# Substitutions in a minibinder against an Exiguobacterium methyltransferase

The target was methylated-DNA--[protein]-cysteine S-methyltransferase from Exiguobacterium.

Target sequence: MELYFTKLEWEHHCFPIASTPDGLCYVGAFDEPSELFEDWKRKYLPRAEVLIDDSRINPYREQLLGYLQGEQTAFTLPLHPIGTPFQLDVWQALQAVPYGSTATYSEIAAAVARPRAIRAVGTAIGKNRLLLVIPCHRIVGKNGDLIGYWGGLNMKRRLLALEQEICPNSM

Starting binder sequence: GKEDMKESIRIMVEAAKKRPPPNISPNFEKYMKMYGFSPPAINYIEELHEKAKRGERITVEDLEKLLELAEKD

Structure prediction before any mutation:
Amino acid sequence: MELYFTKLEWEHHCFPIASTPDGLCYVGAFDEPSELFEDWKRKYLPRAEVLIDDSRINPYREQLLGYLQGEQTAFTLPLHPIGTPFQLDVWQALQAVPYGSTATYSEIAAAVARPRAIRAVGTAIGKNRLLLVIPCHRIVGKNGDLIGYWGGLNMKRRLLALEQEICPNSM
Amino acid sequence: GKEDMKESIRIMVEAAKKRPPPNISPNFEKYMKMYGFSPPAINYIEELHEKAKRGERITVEDLEKLLELAEKD
């Protein structure tokens, strides 16, 4: 299986993205150590060959940069999230949280028909490796507390602030 | 099961009273079908999913109607 890879630059940040032929499968945190993508690949796609192919990756690059620049509020290209059936269910529910809005961990647990499994849902949210496009940054505690984010709470705050600036009436 | 689905809808109704709710996940519709909810509830959640796909926001009234239909099961 091919794994098309590049690094994106935006406002002095650098972060990896990767796609399979089926879709985008990895969007890393701002300035993450390269070992994080390598460890993820070793665990989930150990036999995939990492390739550079701008024609396959550039459409994703364009949408991600458009999002970060406040010019796009939706992603329309195929995704290939890699995870357990439960993780995939949770990540699908995250995609239903609108741009400029937030939802609580208990609301995501409700959305996957497991209202008592809030801790397991939070763990699955934290395992998302398609940052930005699967919007785990939009999930907050019941009092609005940020709780956690794979890319760190500073990145989470920036993404929420970006979305609030573009869509101030959706909150 | 059906009772967990009803509780999930109740949670979403209460959340929607405080802030605009997230759109209905396609997986939620799948679970309602899997657990054998009756056609009125299934048809209604399909309508809500199509509403969300058109970019329209789900309202608290939409979720309350879904709950009413689901409670009849």

Nothing was measured in the laboratory; all structures and effects on binding were computed.

## Round 1: Glu7Arg, Arg19Lys, Asn27Ile

Applied to the starting design, Glu7Arg, Arg19Lys and Asn27Ile were predicted to disfavor binding. The binder's Glu7 had rested against target Pro115, Arg19 had formed a salt bridge with target Glu107, and Asn27 had hydrogen-bonded to target Asp89. An isoleucine side chain cannot make that bond, but the variant could not be placed reliably, leaving the cause uncertain.

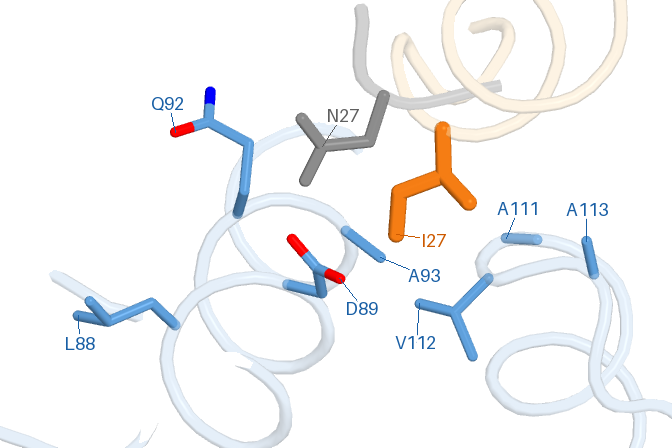
Asn27Ile overlaid on the earlier pose near target Asp89, with the old side chain gray, the new one orange and target residues blue. Each close-up shows one of several predicted models, with close polar atoms joined by dashes; only those that persist from model to model count as bonds in the text.

## Round 2: Arg19His, Ile24Arg, Asn27His

For the Arg19His, Ile24Arg and Asn27His variant, predicted affinity held roughly steady, and the starting sequence remained the working design. Position 19 lost its salt bridge, His27 lay against target Asp89 and Gln92 without the former hydrogen bond, and loop position 24 still made no lasting contact. The binder shifted, bringing its Met12 against target Ala111, which may have offset the losses.

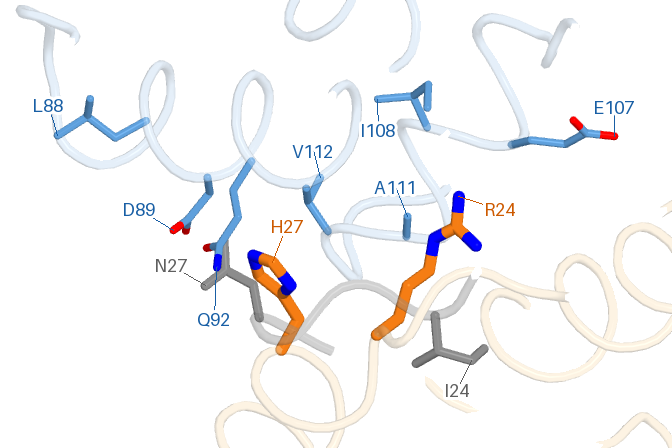
Asn27His and Ile24Arg, with target Asp89, Gln92 and Ala111.

## Round 3: Asp4Leu, Lys30Val

With Asp4Leu and Lys30Val, computed affinity was lower than the working design's. Asp4, in the binder's first helix, had touched target Pro115 and paired with target Arg116, whereas binder Lys30 had no stable partner. No dependable pose emerged, but losing the charge pair was a plausible cause.

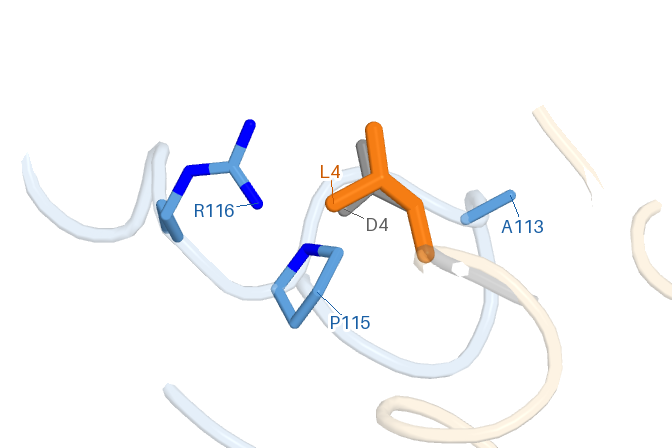
Asp4Leu overlaid on the earlier pose, beside target Pro115 and Arg116.

## Round 4: Asp4Leu, Lys30Thr

Introducing Asp4Leu with Lys30Thr gave looser predicted binding. The binder's placement was again uncertain. The repeated decline suggested that leucine was a poor substitute for an acid beside target Arg116, although both variants also removed binder Lys30.

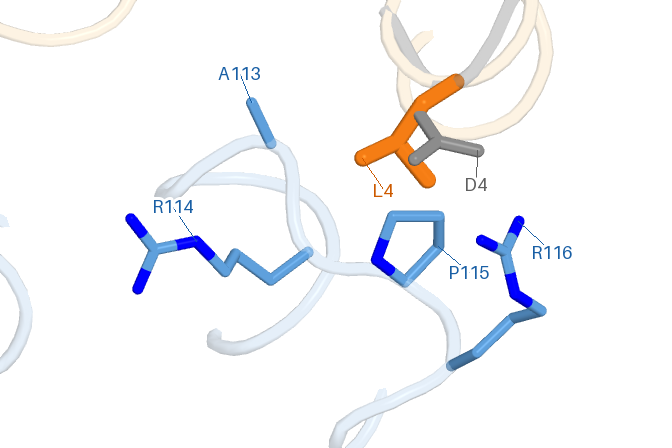
Asp4Leu superimposed on the earlier pose, with target Arg114, Pro115 and Arg116.

## Round 5: Met5Arg, Ile11Phe, Asn27Ser

After Met5Arg, Ile11Phe and Asn27Ser, the binder was expected to bind more loosely. Its Met5 and Ile11 had covered target Ala113 and Ala110, respectively. A charge or a bulky ring may have suited these small nonpolar residues poorly, and serine may have fallen short of target Asp89, but no trustworthy pose was available to check.

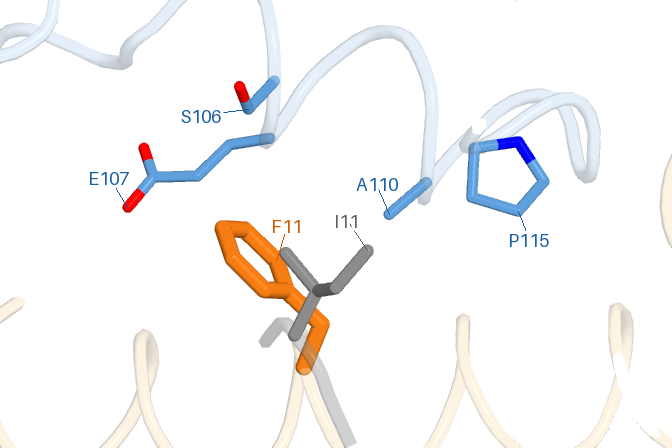
Ile11Phe, with target Ser106, Glu107 and Ala110.

## Round 6: Ala15Leu, Arg57Tyr

In the working design, Ala15Leu and Arg57Tyr decreased modelled affinity. Binder Ala15 had sat against target Glu107, and Arg57, in a binder loop, against target Pro98. Leucine might have crowded the glutamate, although the variant's contacts could not be established.

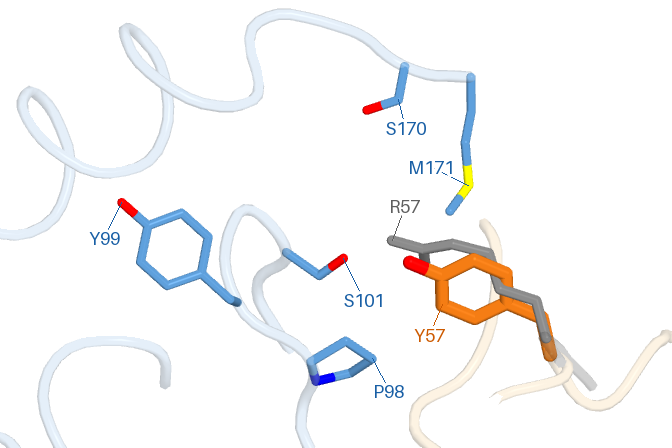
Arg57Tyr, with target Pro98, Tyr99 and Ser101.

## Round 7: Asp4Trp, Arg19Leu, Pro26Ile

Together, Asp4Trp, Arg19Leu and Pro26Ile were computed to disfavor binding. Binder Pro26 had only grazed target Gln92, while the other substitutions removed the charges that had paired with target Arg116 and Glu107. Those losses offered the likelier explanation, though the complex was poorly defined.

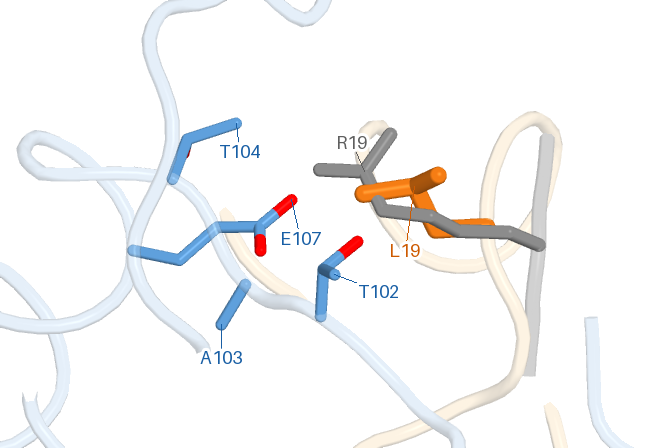
Arg19Leu overlaid on the earlier pose, near target Thr102 and Glu107.

## Round 8: Pro22Leu

For the Pro22Leu variant, predicted affinity improved. In the loop after the binder's first helix, proline had touched target Val97; leucine reached both Val97 and Ala96. Its longer, branched side chain probably covered this nonpolar patch more fully. The variant became the working design.

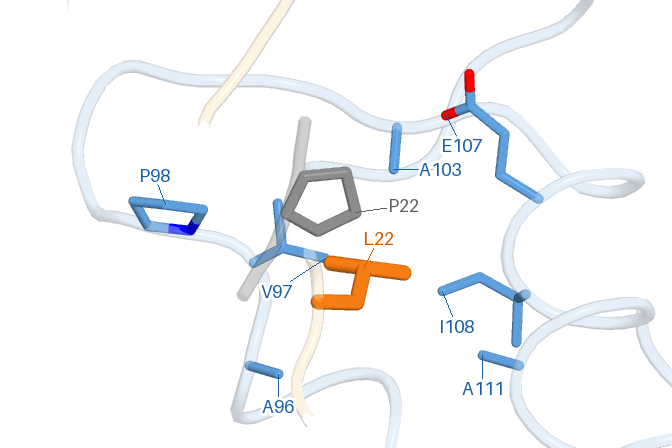
Pro22Leu, with target Ala96, Val97 and Pro98.

## Round 9: Asp4Lys, Arg19Lys, Leu22Val

With Asp4Lys, Arg19Lys and Leu22Val, computed affinity was far lower. Without a credible pose, the reasons could only be inferred. Binder Lys4 put a positive charge where target Arg116 had met a negative one, and Val22 shortened the newly gained side chain. Lysine may also have been unable to copy binder Arg19, which by now engaged both Glu107 and the Thr102 backbone of the target.

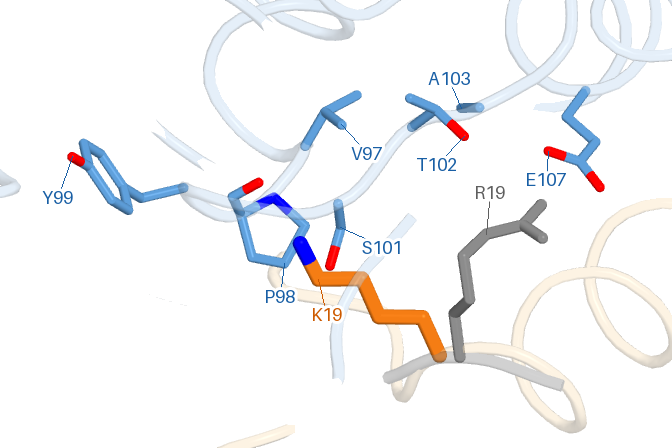
Arg19Lys superimposed on the earlier pose, near target Thr102 and Glu107.

## Round 10: Phe28Tyr, Tyr31Arg

Introducing Phe28Tyr and Tyr31Arg into the second helix loosened predicted binding. Binder Tyr28 kept phenylalanine's contacts with target Ala111 and Ala113 and added a hydrogen bond to the target's Ala110 backbone. Binder Arg31 still touched Ala113 but approached target Arg114, suggesting repulsion.

Elsewhere, gains included a salt bridge from binder Lys18 to target Glu107, while packing against target Pro115, Gln92 and Asp89 was lost. New polar bonds were evidently not enough.

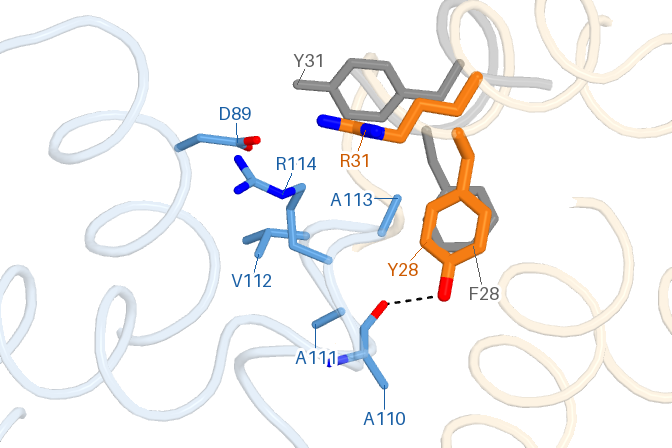
Phe28Tyr and Tyr31Arg, with target Ala110, Ala113 and Arg114.

## Round 11: Ser8Ile, Asn23Ile, Phe28Arg

After Ser8Ile, Asn23Ile and Phe28Arg, the binder was expected to bind much more loosely. Its Ser8 had nestled against target Ala110 and Pro115, hydrogen-bonding to the Ala110 backbone, while its Asn23 had merely brushed target Ala96. The variant had no reliable placement, but replacing the serine hydroxyl with bulk and bringing a charge to the alanines beneath binder Phe28 could both have hurt.

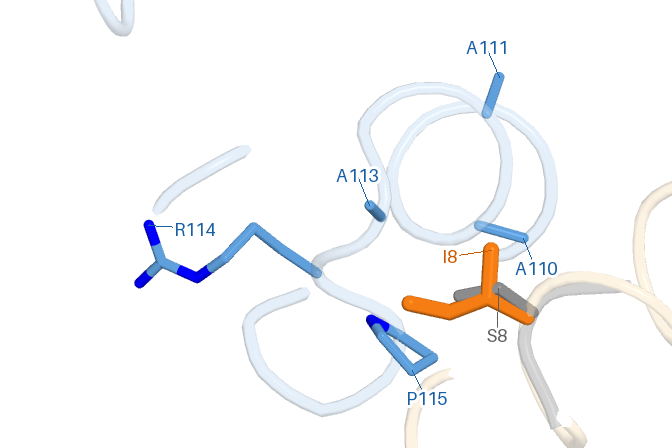
Ser8Ile overlaid on the earlier pose, beside target Ala110 and Pro115.

## Round 12: Pro20Tyr, Glu50Lys, Arg57Lys

Pro20Tyr, Glu50Lys and Arg57Lys greatly increased modelled affinity, and all were carried forward. None of these positions had made a lasting contact in the working design. Now binder Tyr20 lay across target Val97, Pro98 and Ser101 and hydrogen-bonded to the target's Thr102 backbone, as suits a broad ring with a polar tip.

The binder's loop contacts also changed: Leu22 left target Ala96 and Val97 for Ala111, and Ser25 met target Val112. Neither lysine engaged the target, so tyrosine was the likeliest contributor, although it was never tested alone.

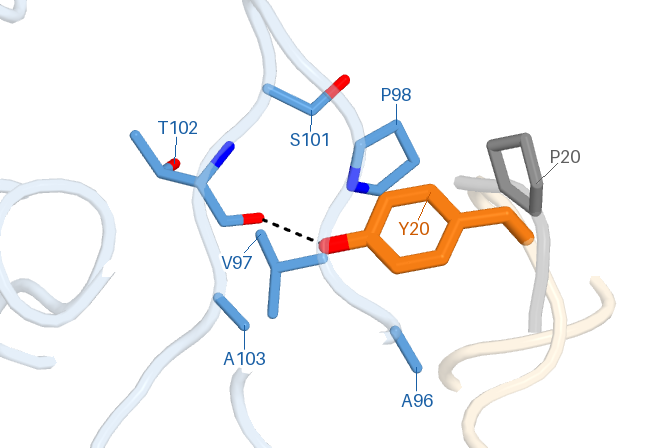
Pro20Tyr, with target Val97, Pro98, Ser101 and Thr102.

## Round 13: Ala15Lys, Asn23Phe, Asn27Lys

Applied to the working design, Ala15Lys, Asn23Phe and Asn27Lys were predicted to disfavor binding strongly. The original residues had contacted target Glu107, Ala96 and Asp89, respectively. Lysines facing acids might seem complementary, but every replacement was larger and may not have fitted. The pose was too uncertain to tell.

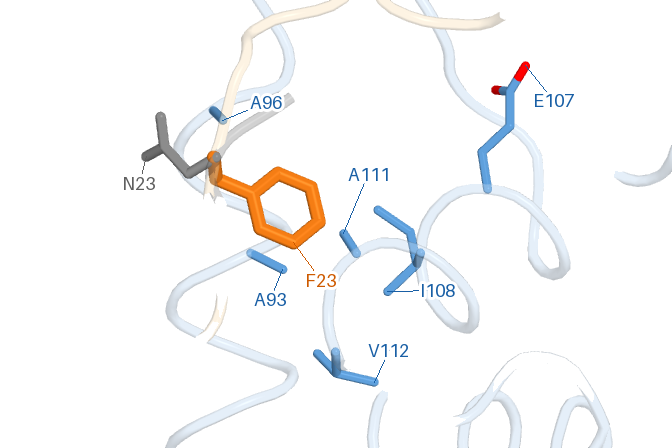
Asn23Phe superimposed on the earlier pose, near target Ala93 and Ala96.

## Round 14: Ala15Arg, Arg19Pro, Asn27Asp

For the Ala15Arg, Arg19Pro and Asn27Asp variant, predicted affinity declined sharply. Binder Arg15 took over the salt bridge to target Glu107 and bonded to the target's Thr102 backbone, while binder Pro19 had no stable partner. At binder position 27, a hydrogen bond to target Asp89 gave way to neighboring negative charges. The binder shifted, losing some packing against target Val97, Pro115 and Arg116. Repulsion and proline's disturbance of the first helix may both have contributed.

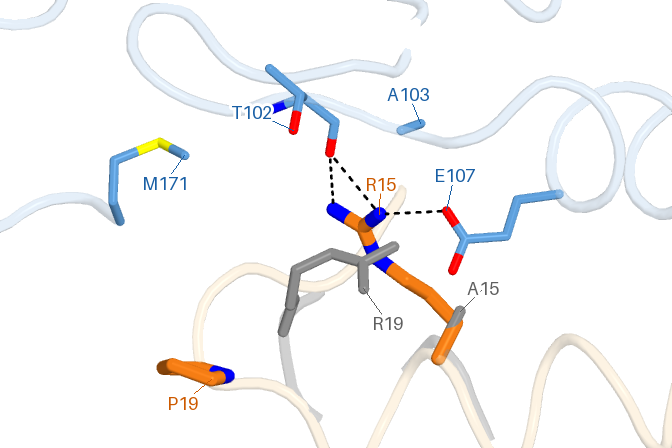
Ala15Arg and Arg19Pro, with target Thr102 and Glu107.

## Round 15: Met32Phe, Met34Glu

With Met32Phe and Met34Glu, computed affinity was higher, and both joined the working design. Neither position in the binder's second helix touched the target consistently before or after, so the contacts did not explain the gain.

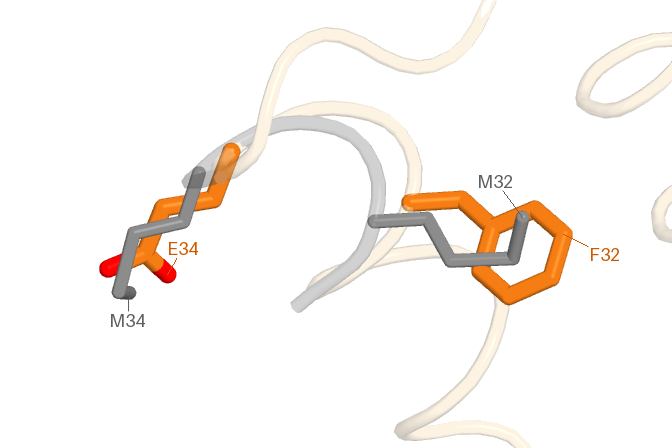
Met32Phe and Met34Glu, with no target residue close enough to be drawn.

## Round 16: Ala52Glu

Introducing Ala52Glu left predicted binding about the same, and it was not kept. Neither side chain at this position in the binder's third helix made a lasting target contact, consistent with the small effect.

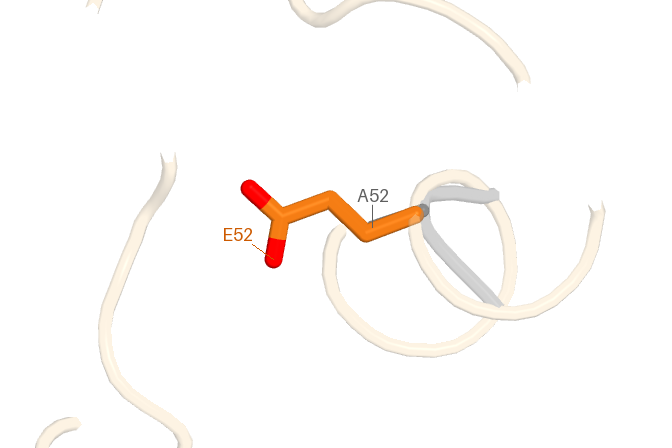
Ala52Glu, with no target residue near enough to show.

## What the predictions favored

The best design came from round 15 and was predicted to bind far better than the starting one. It carried Pro20Tyr, Pro22Leu, Met32Phe, Met34Glu, Glu50Lys and Arg57Lys.

Final binder sequence: GKEDMKESIRIMVEAAKKRYPLNISPNFEKYFKEYGFSPPAINYIEELHKKAKRGEKITVEDLEKLLELAEKD

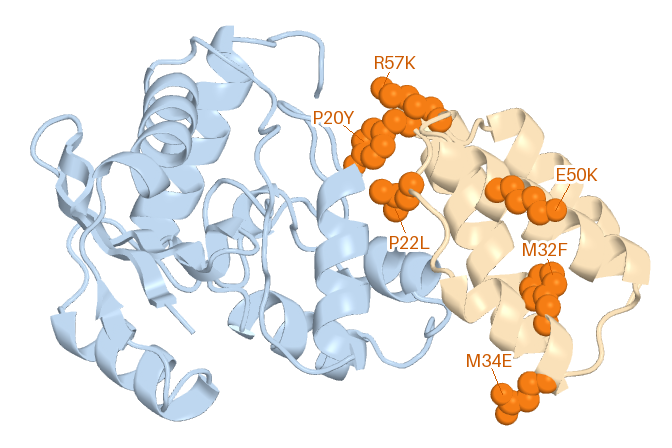
The final complex, with the target pale blue, the binder pale orange and the substituted side chains as orange spheres.

The predictions favored nonpolar cover for target Ala110, Ala111 and Ala113, supplied by binder Met5, Ile11, Met12, Leu22, Phe28 and the ring of Tyr31. In the binder's loop, they preferred leucine to proline at position 22, and the best design set Tyr20 against target Val97 through Thr102. Small side chains stayed at binder positions 8 and 15, with Ser8 bonding to the target backbone.

Around this center, the favored designs matched the target's charged residues: binder Asp4 with Arg116, binder Arg19 with Glu107, and the neutral hydrogen-bond donors Ser25 and Asn27 of the binder with Asp89. Histidines at binder positions 19 and 27 were tolerated in a shifted pose.

Because the unfavorable substitutions all came in combination, the cautions remained inferences. The predictions argued against removing the binder's acid at position 4, adding bulk at 8, 15 or 23, placing charges over the target's alanines, and setting like charges beside target Asp89 or Arg114.